Replacements in a minibinder against a bacterial CBS domain-containing protein

Target sequence: MKKMTAQDIMNKNIIVVPQNWTITELARFFLEKAITGAPVADREGKLVGVVSLMDIARYESYSARKAKPEKTHHYYLHGWEDAMDSDDMRAFHVEDYPDTTVEQIMTPMIFKVPAEMAIPDVARMMVMGRIHRVLVVDEDKPVGIITTMDLLKLLY

Starting binder sequence: PSEREIVGSYLNNFIAVLIYQILEAGENEKIREKLKEALSDPKEKFEKYAEKVMKETGLSLIEVAELYMRGVFELVFGDLELFEEYKDYIF

Modelled complex:
Amino acid sequence: MKKMTAQDIMNKNIIVVPQNWTITELARFFLEKAITGAPVADREGKLVGVVSLMDIARYESYSARKAKPEKTHHYYLHGWEDAMDSDDMRAFHVEDYPDTTVEQIMTPMIFKVPAEMAIPDVARMMVMGRIHRVLVVDEDKPVGIITTMDLLKLLY
Amino acid sequence: PSEREIVGSYLNNFIAVLIYQILEAGENEKIREKLKEALSDPKEKFEKYAEKVMKETGLSLIEVAELYMRGVFELVFGDLELFEEYKDYIF
Repeated sequence: MKKMTAQDIMNKNIIVVPQNWTITELARFFLEKAITGAPVADREGKLVGVVSLMDIARYESYSARKAKPEKTHHYYLHGWEDAMDSDDMRAFHVEDYPDTTVEQIMTPMIFKVPAEMAIPDVARMMVMGRIHRVLVVDEDKPVGIITTMDLLKLLY
Repeated sequence: PSEREIVGSYLNNFIAVLIYQILEAGENEKIREKLKEALSDPKEKFEKYAEKVMKETGLSLIEVAELYMRGVFELVFGDLELFEEYKDYIF
């Protein structure tokens, strides 16, 4: 276990969104895939940020745009109380914003680990950052994700 | 944030701390057995624990969450020394 790396245990089935999508396309995609957030890549496939339903909601609401942002982006707080539930997703209204893109609303700061990082160091990063999900990258391209629940299941 | 959202955050942070401490101390079969006993379905186990304890004691959900985390940590490690050391990363 201690000699394993991020790439040895990561979930390789990641869903990545292009930075140039409109927020309307993004919202439809989140609903279709039943996901609440995703890493964002540029045209070369390089990781440039993260985006969530909360970012869309914040952009659509004047009050929410003025609210002080949370310390840690919601994408990294994956857990049983951090995600929008199915009722919230069904109530989520998608406005027509044909010119506004994912790049304009995303968070460019990224909690990422290199593919070769040892698992104890990944766990330490999660503790120190109070985060529950990290992106795994290979030469700046997102190649997987690791959650605290993934690590917990490996320790059983 | 609601009390339930706060508790969810604490419990997720706690799980990260627990994992890190097991990896640092070295895993073994006894630790694996206790971990599986305590956390094989952590949301369900916490909810059942909280319902019972809140009914019996009148403590808040946050207070019960701390009791739960301390109990699980003590079950796995036999004491609370490292729990107290890392408490600021949980709460």

All structures and outcomes here were computed rather than measured, and real binding may differ.

The first candidate put aspartate in place of both Ala16 and Gly26, and the predicted outcome was a large loss of binding. Ala16 had grazed the target's Met126, Val127 and Thr148, while Gly26 had no lasting contact. The candidate could not be placed reliably on the target. Burying a charge against that mostly nonpolar patch may have been costly, though neither replacement was tested alone.

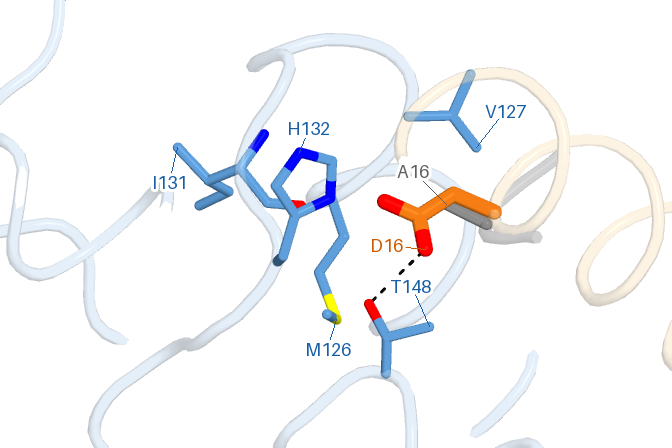
Aspartate in place of Ala16 near the target's Met126, Val127 and Thr148, with the old side chain gray, the new one orange and target residues blue. Throughout, dashed lines are the polar contacts of just the one model drawn; the discussion ignores those that don't recur across predictions.

The binder with methionine in place of Phe91 was predicted to fall far short of the starting design. Phe91 had only brushed the target's Arg130, yet the modelled binding mode became uncertain. So slight a contact did not explain the result.

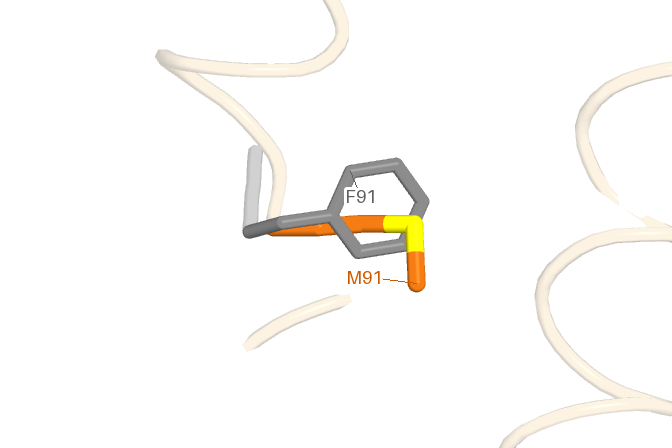
Methionine in place of Phe91, overlaid on the earlier pose, with no target residue close enough to draw.

Glutamate in place of Ile15, with lysine in place of Arg32, was predicted to be very detrimental. Ile15 had rested against the target's Trp80 and Leu152, and Arg32 had lain along the target's Leu155 and Tyr156, hydrogen bonding to their backbone. No dependable pose emerged. A charge in a hydrophobic site and the loss of arginine's broad bonding group were both plausible causes.

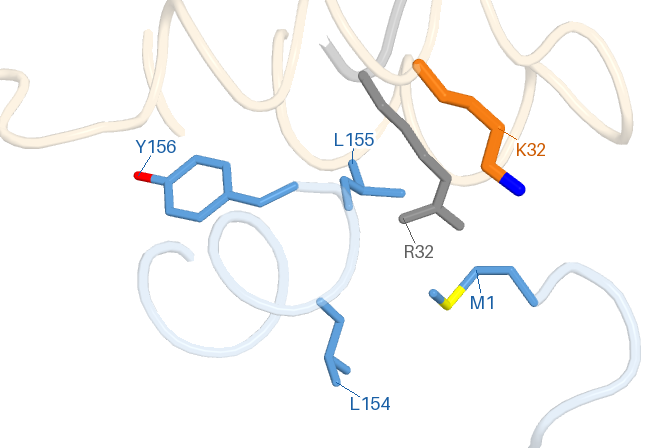
Lysine in place of Arg32, overlaid on the earlier pose beside the target's Leu155 and Tyr156.

Isoleucine in place of Leu39 and leucine in place of Phe91 together gave a steep drop in predicted binding. Ile39 still met the target's Leu152 but lacked the backbone hydrogen bond to Tyr156, and Leu91 skimmed Arg130 as before. The binder's Tyr20 gained a hydrogen bond to the target's Arg124. These small shifts did not account for so large a drop.

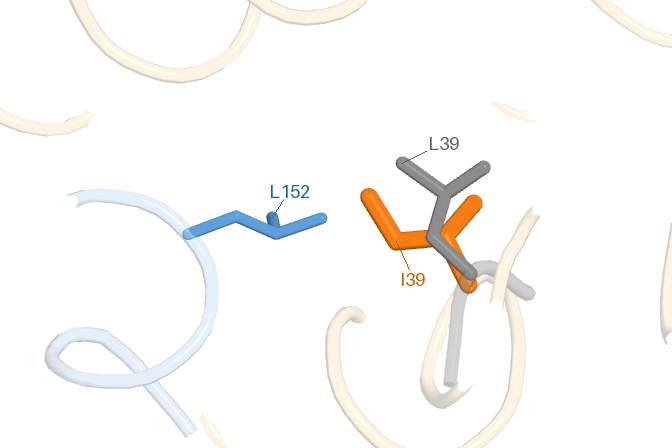
Isoleucine in place of Leu39 beside the target's Leu152.

The binder with glutamate in place of Arg4 and aspartate in place of Asn12 was expected to bind far less well than the starting design. Arg4 had held no stable contact, Asn12 had leaned on the target's His132, and the new complex was too uncertain to read. Added negative charge near the target's acidic Glu81 and Asp82 may have been unfavorable.

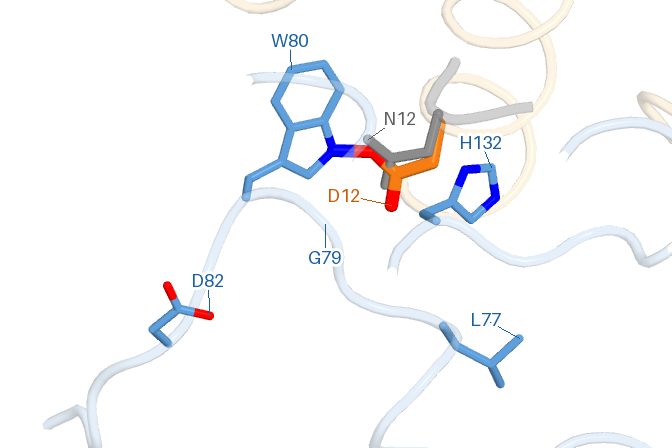
Aspartate in place of Asn12 near the target's Trp80, Asp82 and His132.

Tyrosine in place of Arg4 was predicted to benefit binding, and this candidate became the best design so far. Neither side chain touched the target consistently, so the effect was probably indirect. Elsewhere, the binder's Ile15 reached the target's Met149, and its Lys43 formed a salt bridge with the target's Glu81.

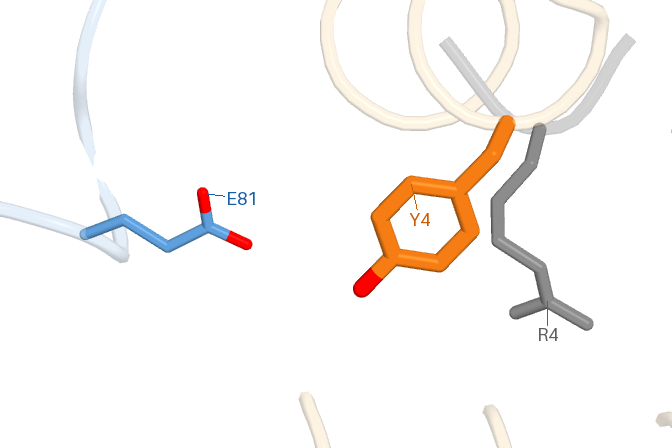
Tyrosine in place of Arg4 near the target's Glu81.

With Tyr4 carried forward, valine in place of both Asn12 and Glu27 brought a large predicted loss. Val12 kept the target's Trp80 and His132 and added Thr148 and Met149, and the binder's Ile15, Arg32 and Phe91 also gained contacts. Val27, however, scarcely reached the target's Met1 and Leu155, against which the longer glutamate had lain. That loss may have outweighed the gains, but the pair left the cause open.

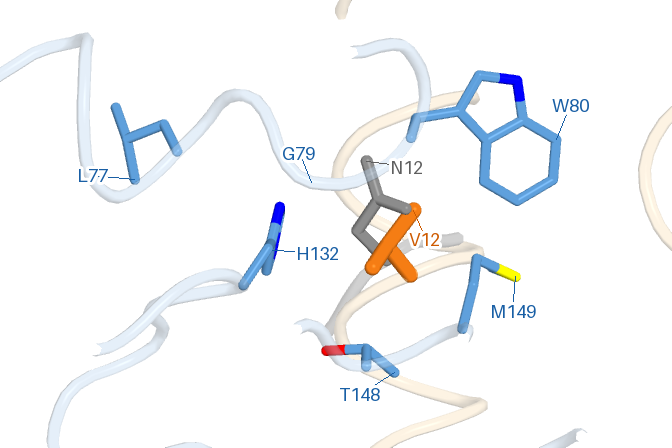
Valine in place of Asn12 among the target's Trp80, His132, Thr148 and Met149.

The binder with serine in place of Ile22 and lysine in place of Leu39 was predicted to trail the best design so far by a wide margin. The original residues had covered the target's Leu155 and Leu152, respectively, and the candidate found no convincing pose. A small polar group and a charged one were probably poor partners for those leucines.

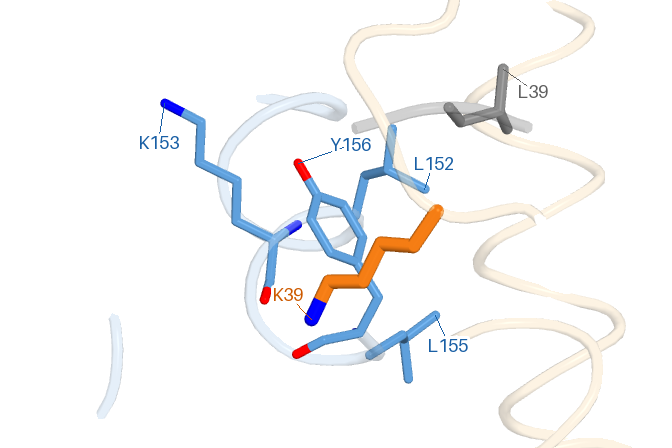
Lysine in place of Leu39, overlaid on the earlier pose near the target's Leu152, Lys153 and Tyr156.

Isoleucine in place of Leu39, now with arginine in place of Lys43, was modelled as highly detrimental. Leu39 had sat against the target's Leu152, while Lys43 had lain on Trp80 and paired with Glu81. Although both replacements preserved the general chemistry, the binder's placement became unreliable. Shape may have mattered at either position.

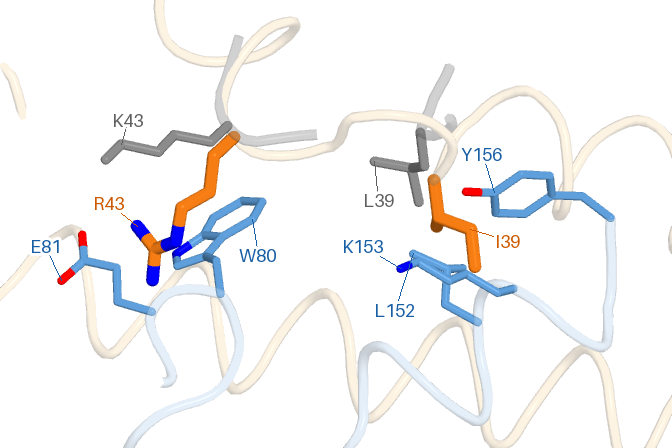
Isoleucine in place of Leu39 and arginine in place of Lys43, overlaid on the earlier pose near the target's Trp80, Glu81 and Leu152.

The outcome of aspartate in place of Glu27 was a large fall in predicted binding. This loop residue had rested on the target's Met1 and Leu155, whereas aspartate only grazed Met1. With the same charge and one methylene fewer, it suggested that reach mattered here, consistent with the short valine tried earlier.

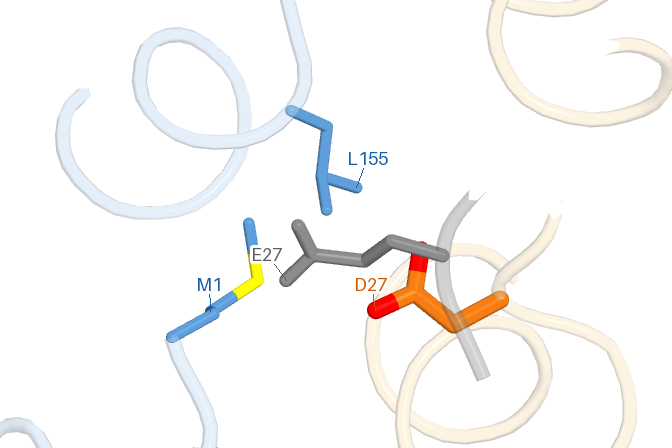
Aspartate in place of Glu27 beside the target's Met1 and Leu155.

The binder with glutamate in place of Asn12 was predicted to perform far below the best design so far. Glu12 kept the target's Trp80 and His132 and added hydrogen bonds to His78 and the Gly79 backbone. However, the binder's Glu27 lost the target's Leu155, and its Arg32 and Leu35 stopped packing against Tyr156. The local gain seemed to come at the expense of the grip on the target's C-terminus.

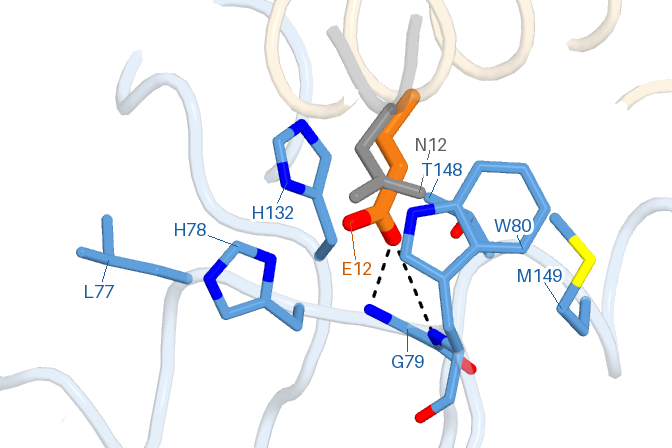
Glutamate in place of Asn12 near the target's His78, Gly79, Trp80 and His132.

Phenylalanine in place of Leu23, with glutamine in place of Lys36, was predicted to harm binding severely. Leu23 had nestled among the target's Met1, Ile119 and Pro120, with a backbone hydrogen bond to Lys2, and Lys36 had lain against Tyr156. No trustworthy pose resulted. The ring may have crowded its site, or glutamine may have covered the tyrosine less well.

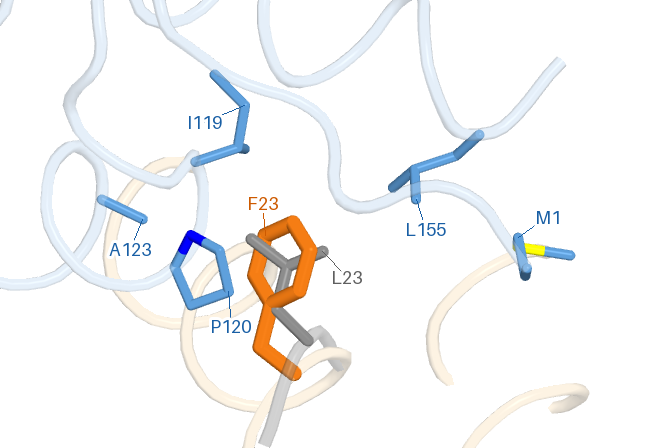
Phenylalanine in place of Leu23 near the target's Met1, Ile119 and Pro120.

Valine in place of Ala16 produced a large predicted loss. Alanine had touched the target's Met126, and valine added Val127 and Thr148. Meanwhile the binder's Ile15 lost the target's Met149, Glu27 lost Leu155, and Arg32 no longer packed against Tyr156. The extra bulk may have wedged the binder's first helix out of position.

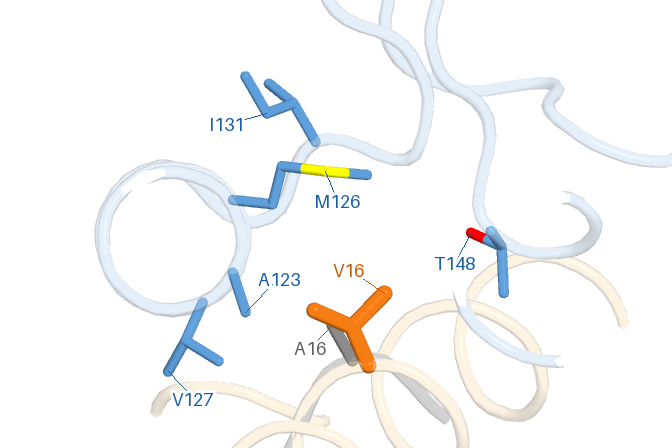
Valine in place of Ala16 beside the target's Met126, Val127 and Thr148.

The binder with glutamate in place of Asn12 and tryptophan in place of Ile22 was predicted to outbind the best design so far, and both replacements were kept. Trp22 spread across the target's Leu154 and Leu155, where isoleucine had met only Leu155. Glu12 added Gly79 and Thr148 to its neighbors and hydrogen bonded to Thr148 and the Trp80 backbone. The binder's Arg32 and Lys36 settled against the target's Leu155, and Ile15 traded Met149 for Thr148, although Leu23 lost Met1 and Ile119. Since Glu12 alone had fared badly, tryptophan made the difference in this pairing, perhaps by securing the target's C-terminal helix. It was never tested without Glu12.

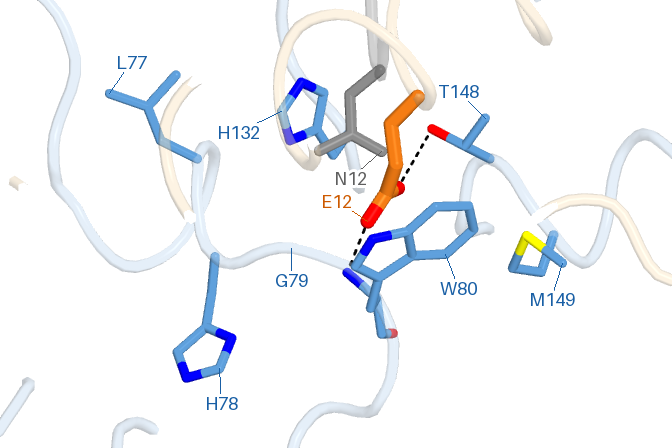
Glutamate in place of Asn12 among the target's Gly79, Trp80, His132 and Thr148.

Arginine in place of Tyr4, with leucine in place of Glu12, was predicted to be about neutral, so neither was kept. Arg4 formed a salt bridge with the target's Glu81, where tyrosine had made no lasting contact. Leu12 gave up the hydrogen bonds but kept the same neighbors and added the target's Met149. Nonpolar packing may have stood in for polar bonding, or the two replacements may have offset each other.

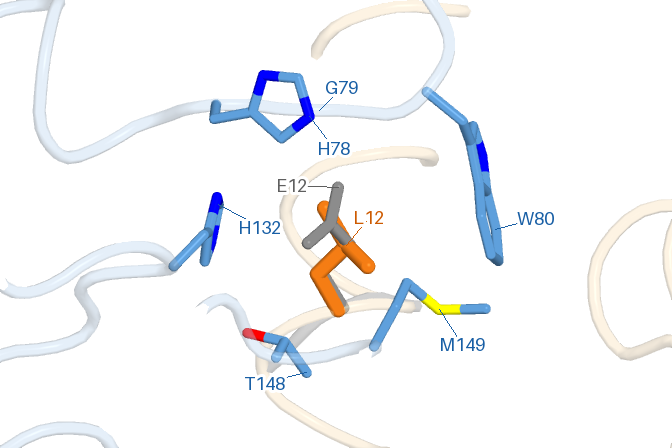
Leucine in place of Glu12 among the target's Trp80, His132, Thr148 and Met149.

The best design overall carried Tyr4, Glu12 and Trp22. Its modelled interface was confident, and it was predicted to bind far better than the starting design.

Its sequence: PSEYEIVGSYLENFIAVLIYQWLEAGENEKIREKLKEALSDPKEKFEKYAEKVMKETGLSLIEVAELYMRGVFELVFGDLELFEEYKDYIF

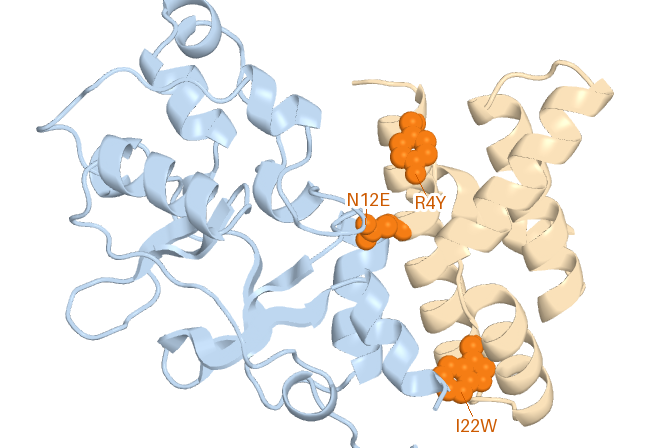
The whole final complex, with the target pale blue, the binder pale orange and the side chains that differ from the start as orange spheres.

For this target, the predictions favored hydrophobic cover over its helices. The binder's Ile19, Trp22, Leu35 and Leu39 covered the stretch around the target's Leu152 and Leu155, while Val17, Tyr20 and Tyr89 covered Val127 and Leu23 met Pro120. The target's Trp80 was held by the binder's Leu11, Ile15, Pro42 and Lys43. Polar support came from the binder's Asn13, Arg32 and Lys43, bonding to the target's His132, Leu155 backbone and Glu81, respectively.

The predictions also favored a small residue at binder position 16, glutamate's reach at 27 and a large aromatic at 22. Position 12 took glutamate or leucine in designs with Trp22, and tyrosine at 4 helped in the starting background. They disfavored bulk at 16, shorter side chains at 27 and replacing Phe91. Charged or polar residues at 15, 16, 22 and 39, and even isoleucine at 39, also looked best avoided, though each was seen only alongside another replacement.